# Designing a minibinder against a DUF465 domain-containing protein

How does a small protein grip a helical surface crowded with positive charge? This site, on a DUF465 domain-containing protein from Aurantimonadaceae, is rich in arginine and lysine, with leucines and a few acidic residues between them. A binder must accommodate those charges while covering the nonpolar surface around them. Every structure and binding effect here is a computed estimate, presumably reasonable but never measured.

Target sequence: MPICLLSMTMKEEEMIVERKALKLRERMNKLTDRKAQIERRIVEEMRRPLPDSVRLATLKRLRLRMKDEVAAIGRQLRPRLPRPSQPSFS

Starting binder: PAAARRRRRERRMMRLLPISFGLLEARRYLDRQIDENPHSERLYRMLDAYEEAFEAAADAFLNVDEEEEEQ

The predicted pose of the binder on its target:
Amino acid sequence: MPICLLSMTMKEEEMIVERKALKLRERMNKLTDRKAQIERRIVEEMRRPLPDSVRLATLKRLRLRMKDEVAAIGRQLRPRLPRPSQPSFS
Amino acid sequence: PAAARRRRRERRMMRLLPISFGLLEARRYLDRQIDENPHSERLYRMLDAYEEAFEAAADAFLNVDEEEEEQ
């Protein structure tokens, strides 16, 4: 393989990987900010004399979905990691 | 009148939540396909579109909830 072609391919792969990682980090930051926003709203509602249980349940479900999405992005930031092996009995 | 506005906001929030859970099946599908084809740029573009849709759904939910907090 010519050195020039190999060098060009490696730079292209590095740029693609870095650009994907940058986009994923930006989304991670957005989700982290949204999680903090949701946490504040949950705390504020719980401080009220008569908290709205439907609002709290709905906010807590969205918080859980955000947590799952953050975990999925974390897996994407490490595409070379094998799937988690089946855990042994604990 | 305040109680009526509160009930209307609750109904809108309850309708928006299933959109987020509907997207869960799409995420499960993409995770499985990427596990089988980890070098497919098409699958990563589909994942990108999924993530944009998830962000839009979360924004819609938070906007409805924010309206409750304003008045």

The binder has 71 residues and two helices. Initially, its second helix offers acidic side chains to the target's Lys23, Arg27, Arg34, Arg41 and Arg55, while its Phe54 and Phe61 cover nonpolar patches. Each round makes swaps in the binder and is compared with the best design so far.

## Round 1: aspartate 48 to serine, glutamate 66 to asparagine

This variant is expected to bind about as well as the start. In helix 2, binder Asp48 forms salt bridges with target Lys23 and Arg27, whereas serine only grazes Arg27. Binder position 66 brushes target Arg41 either way. Those bridges seem dispensable, but neither swap is kept.

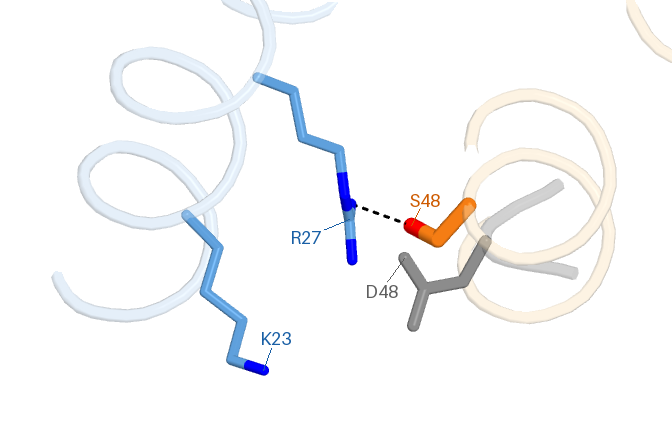
Aspartate 48 to serine beside target Lys23 and Arg27, with the old side chain gray, the new one orange and target residues blue. Here and below, any dashes link polar atoms that lie close in one sampled model; some don't hold up in repeat predictions, and the text doesn't count them.

## Round 2: leucine 47 to tryptophan, leucine 62 to alanine

Predicted binding is essentially unchanged. In helix 2, Trp47 reaches target Lys23 and Leu24, while Ala62 gives up leucine's contacts with target Arg34, Ile38, Arg41 and Leu62. Gain and loss may cancel, though the binder also shifts. The starting design stays.

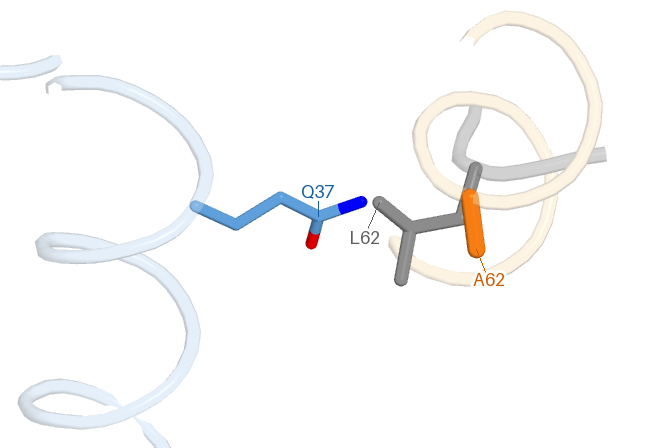
Leucine 62 to alanine near target Gln37, with the old binder laid onto the new pose.

## Round 3: arginine 6 to glutamine, phenylalanine 54 to arginine

A far weaker binder is expected. Binder Arg6, in helix 1, originally rests against target Asp52, and Phe54 against target Leu31, Arg65, Met66 and Glu69. The variant cannot be placed reliably. Putting a positive charge on a largely nonpolar patch amid arginines is plausibly costly, though either swap could contribute.

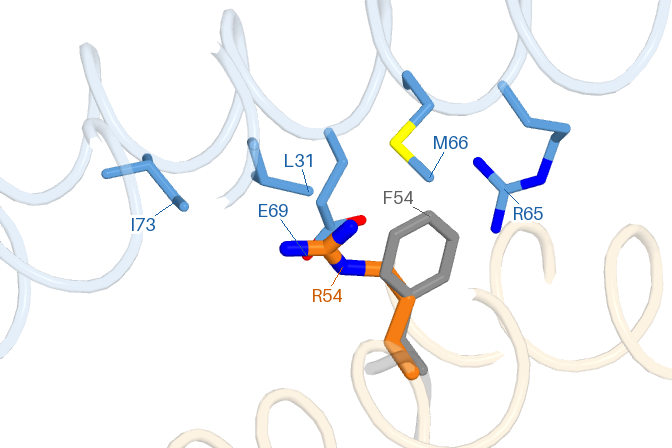
Phenylalanine 54 to arginine, laid onto the earlier pose, with target Leu31, Arg65, Met66, Glu69 and Ile73.

## Round 4: arginine 6 to histidine, phenylalanine 61 to methionine

The pair is expected to weaken binding. Again the pose is uncertain, so only the old contacts guide us. Histidine lacks arginine's dependable charge beside target Asp52, and flexible methionine may cover target Thr58 and Leu62 less well than a ring does.

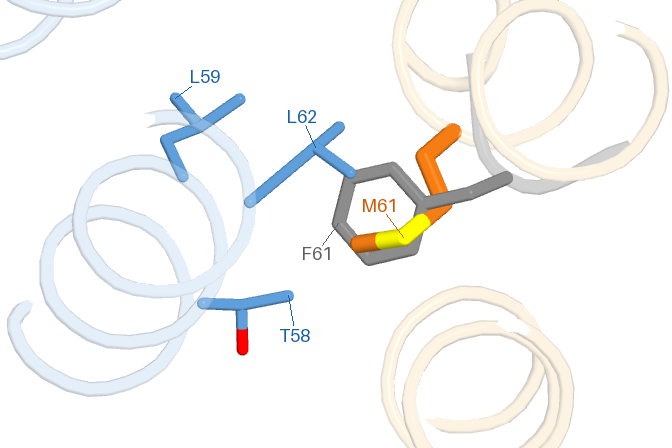
Phenylalanine 61 to methionine near target Thr58, Leu59 and Leu62.

## Round 5: aspartate 65 to phenylalanine, glutamate 68 to isoleucine

This design, too, is expected to be a weaker binder. Near the end of helix 2, Asp65 bridges target Arg41 and Arg55, while Glu68 has no lasting partner. No trustworthy arrangement emerges for the variant, but losing the carboxylate between those arginines is a reasonable suspect.

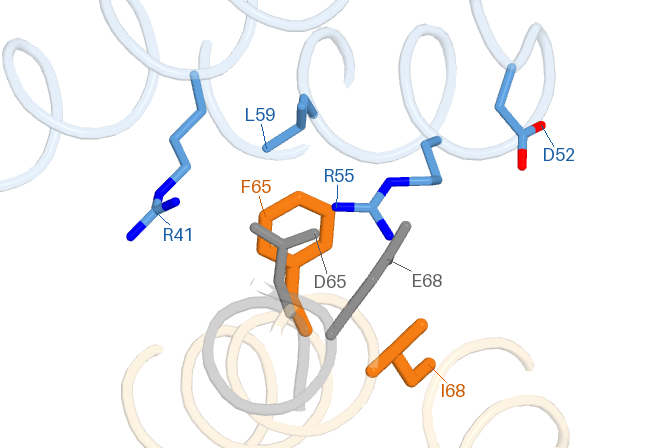
Aspartate 65 to phenylalanine and glutamate 68 to isoleucine, with target Arg41, Asp52, Arg55 and Leu59.

## Round 6: leucine 17 to lysine, aspartate 48 to glutamate

Little change in binding is expected. In helix 1, Leu17 lies against target Arg61, which lysine only skims. Binder Glu48 keeps the bridge to target Lys23 but loses Arg27, again suggesting that position 48 is tolerant. The start remains the best design so far.

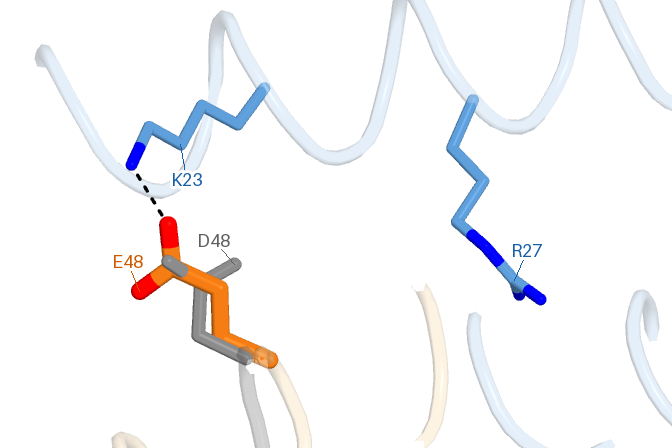
Aspartate 48 to glutamate beside target Lys23 and Arg27.

## Round 7: methionine 13 to isoleucine, serine 20 to methionine

The result is expected to be a far stronger binder. In helix 1, Met13 hardly reaches target Thr58, but Ile13 sits against it and Arg55. Met20 trades serine's backbone-involving hydrogen bond with target Arg65 for contact with target Leu62.

The pose shifts, bringing binder Leu17 and Phe21 onto that same leucine. This nonpolar cluster probably outweighs the lost polar contacts, including binder Tyr50's hydrogen bond to target Glu69. Both swaps are carried forward and share the credit.

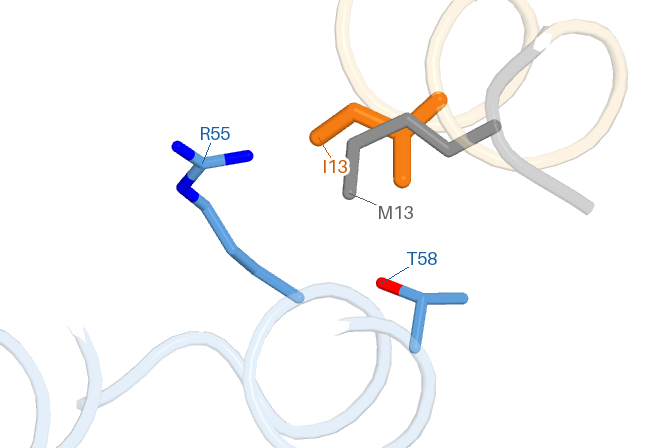
Methionine 13 to isoleucine beside target Arg55 and Thr58.

## Round 8: arginine 9 to histidine, phenylalanine 21 to leucine

Against the new best design so far, weaker binding is expected. In helix 1, Arg9 bridges target Asp52, whereas histidine hydrogen-bonds to target Arg55. Phe21 spans target Arg61, Leu62 and Arg65, but the smaller leucine retains only Arg65. Either loss could matter.

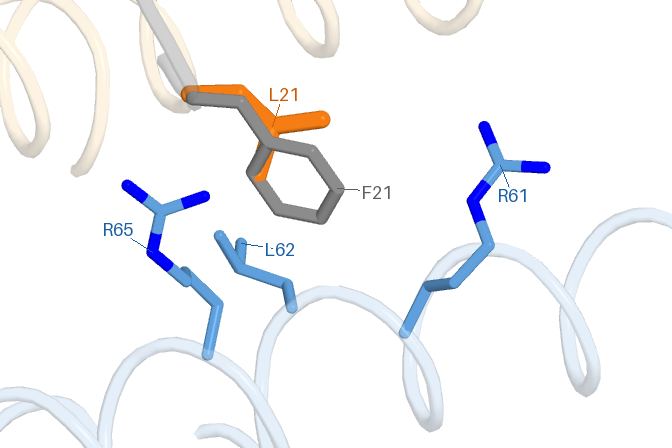
Phenylalanine 21 to leucine with target Arg61, Leu62 and Arg65.

## Round 9: glutamate 10 to arginine, phenylalanine 21 to leucine

Here the expected strength holds roughly level. Leu21 loses the same contacts, but Arg10, also in helix 1, turns a like-charge approach to target Asp52 into a salt bridge, while binder Arg9 loses its own. Either this relief of repulsion compensates, or the leucine costs little. Neither swap is adopted.

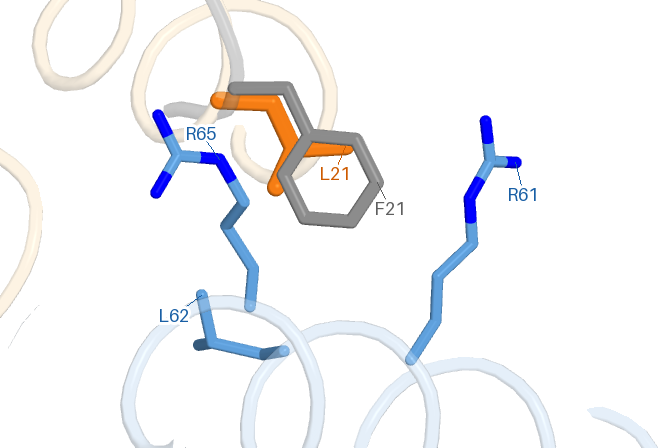
Phenylalanine 21 to leucine, again with target Arg61, Leu62 and Arg65.

## Round 10: phenylalanine 54 to tyrosine, aspartate 59 to glutamate

These helix 2 swaps are expected to give a weaker binder. Glu59 preserves aspartate's bridge to target Arg34, but Tyr54 only grazes target Leu31 and Met66, where phenylalanine sits snugly. Together with round 3, this suggests that the patch disfavors polar groups.

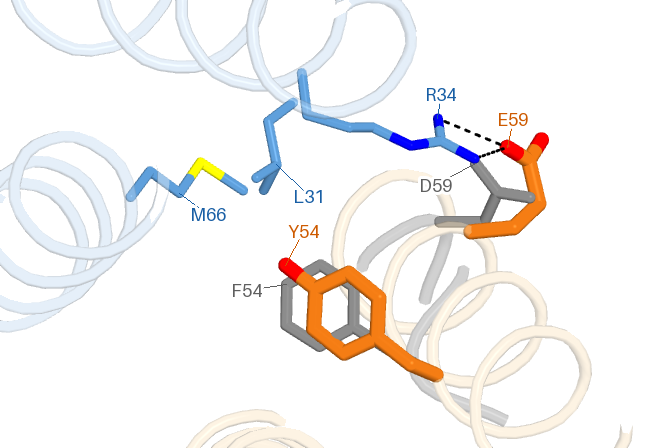
Phenylalanine 54 to tyrosine and aspartate 59 to glutamate, with target Leu31, Arg34 and Met66.

## Round 11: arginine 6 to glutamine, glutamate 55 to aspartate

Expected binding falls sharply. Binder Arg6 now forms a salt bridge with target Asp52, which glutamine reduces to a hydrogen bond. In helix 2, the shorter Asp55 still bridges target Arg34 but loses a backbone hydrogen bond. Binder Phe21 also leaves target Leu62, so several small losses may add up.

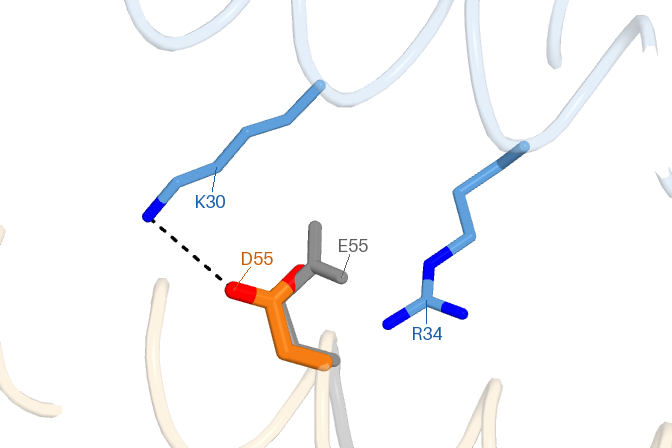
Glutamate 55 to aspartate near target Lys30 and Arg34.

## Round 12: leucine 62 to glutamate, valine 64 to tryptophan

The variant is expected to be a much weaker binder. In helix 2, Glu62 gains bridges to target Arg40 and Arg41 but loses leucine's contact with Ile38. Trp64 leans on target Arg55, while binder Ile13 loses that residue and Arg9 loses target Asp52. The new bridges apparently cannot repay the disturbance along helix 1.

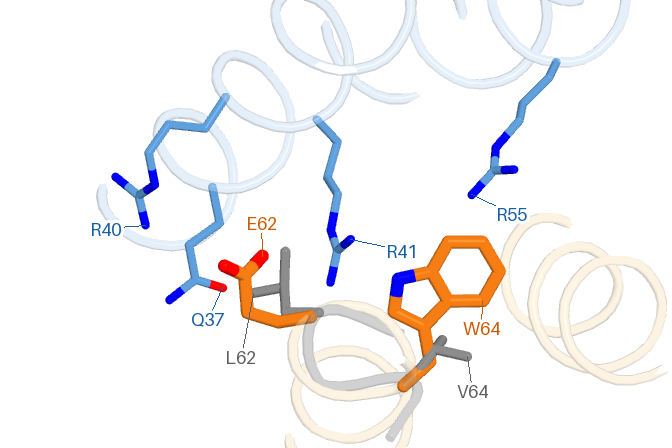
Leucine 62 to glutamate and valine 64 to tryptophan, with target Gln37, Arg40, Arg41 and Arg55 and the old binder laid onto the new pose.

## Round 13: phenylalanine 21 to tyrosine, tyrosine 44 to serine

A large drop in binding strength is expected. Binder Tyr21 hydrogen-bonds to the backbone of target Arg61 but leaves target Leu62. In helix 2, Tyr44 lies along target Arg19 and Lys23, whose long carbon chains suit a ring, whereas serine scarcely reaches Lys23. Lost packing in both places may be responsible.

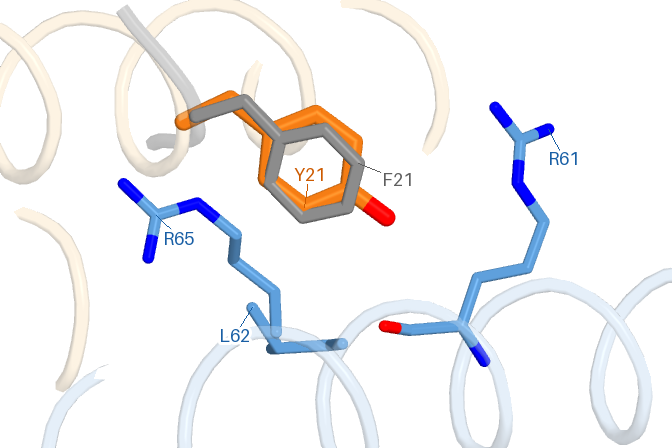
Phenylalanine 21 to tyrosine with target Arg61, Leu62 and Arg65.

## Round 14: arginine 6 to alanine, tyrosine 44 to phenylalanine

This combination is expected to bind more weakly. Binder Phe44 keeps tyrosine's contacts with target Arg19 and Lys23, while Ala6 loses target Asp52 altogether. Every variant lacking Arg6 has fared worse, which implicates its charge, although it is never swapped alone.

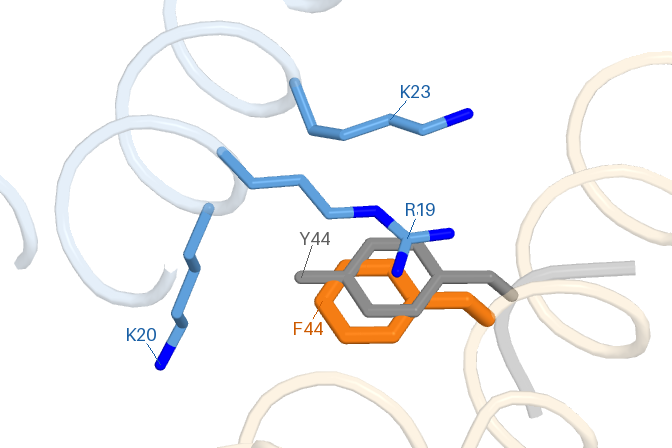
Tyrosine 44 to phenylalanine near target Arg19, Lys20 and Lys23.

## Round 15: glutamate 25 to tryptophan, glutamate 51 to threonine

Again a weaker binder is expected. In helix 1, Glu25 bridges target Arg65, which tryptophan only brushes. In helix 2, Thr51 still touches target Arg27, but a hydrogen bond replaces the salt bridge. Removing these acids probably hurts against so positive a surface, and binder Ile13 also loses its contacts.

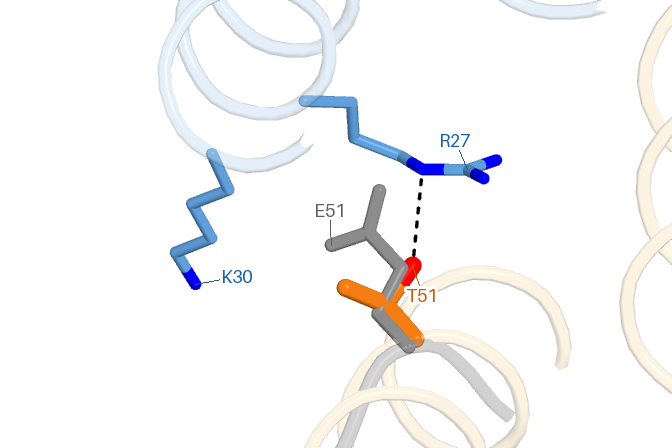
Glutamate 51 to threonine near target Arg27 and Lys30.

## Round 16: leucine 62 to histidine, asparagine 63 to lysine

The expectation is weaker binding. Binder His62 hydrogen-bonds to target Gln37 but leaves Ile38, and Lys63 loses asparagine's hydrogen bond to target Arg41. Polar replacements may suit position 62 poorly, although round 2 shows that a design can tolerate losing the leucine.

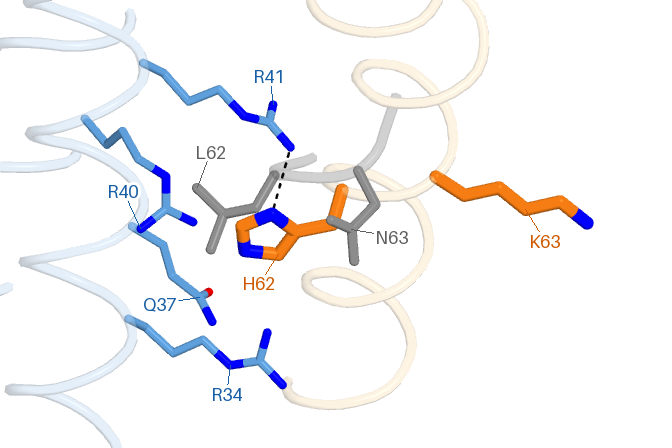
Leucine 62 to histidine and asparagine 63 to lysine, with target Arg34, Gln37, Arg40 and Arg41 and the old binder laid onto the new pose.

## Round 17: arginine 27 to methionine, histidine 39 to glycine

This design is expected to be a stronger binder. In helix 1, binder Arg27 presses against the target's own Arg27, and methionine keeps that contact without the like charge. In the loop, Gly39 gives up histidine's contacts with target Glu12 and Ile16. Nearby, binder Ile34 and Tyr44 engage target Lys20, and Leu47 meets target Lys23. Relieved repulsion and a more flexible loop could both help, and both swaps are kept.

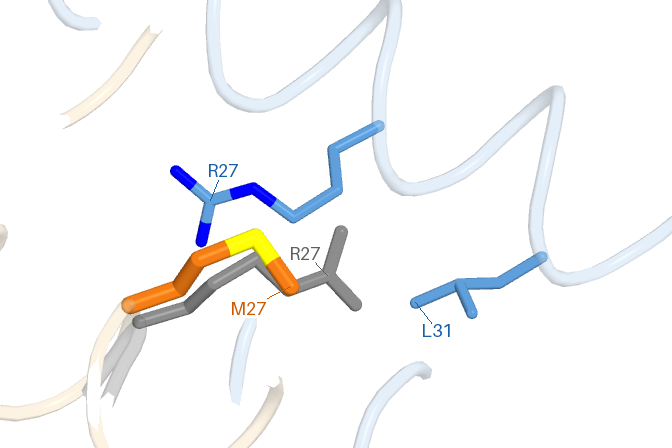
Arginine 27 to methionine beside target Arg27 and Leu31.

## The final design

The best design overall carries Ile13, Met20, Met27 and Gly39. It has a confidently modelled interface and is expected to be a far stronger binder than the start.

Final binder: PAAARRRRRERRIMRLLPIMFGLLEAMRYLDRQIDENPGSERLYRMLDAYEEAFEAAADAFLNVDEEEEEQ

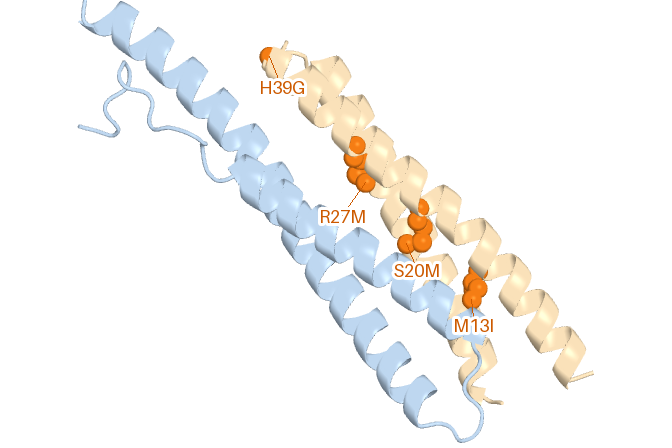
The final complex, with the target pale blue, the binder pale orange and the side chains that differ from the start as orange spheres.

## What this target wants

The predictions favor a nonpolar core bordered by matched charges, though paired swaps leave individual contributions uncertain. Binder Ile13, Leu17, Met20, Phe21 and Phe61 cover the area around target Thr58 and Leu62. Binder position 54 suits a nonpolar ring against target Leu31, position 44 a ring along target Arg19 and Lys23, and position 62 a leucine beside target Gln37 and Arg41.

Acids are favored at binder positions 25, 51, 55, 59 and 65, facing target arginines, while position 48 is more forgiving. Near target Asp52 the preference reverses, toward binder Arg6 and probably Arg9.

The predictions argue against positive charge opposite target Arg27, polar groups at binder positions 21, 54 and 62, and trading established packing for an extra salt bridge or hydrogen bond.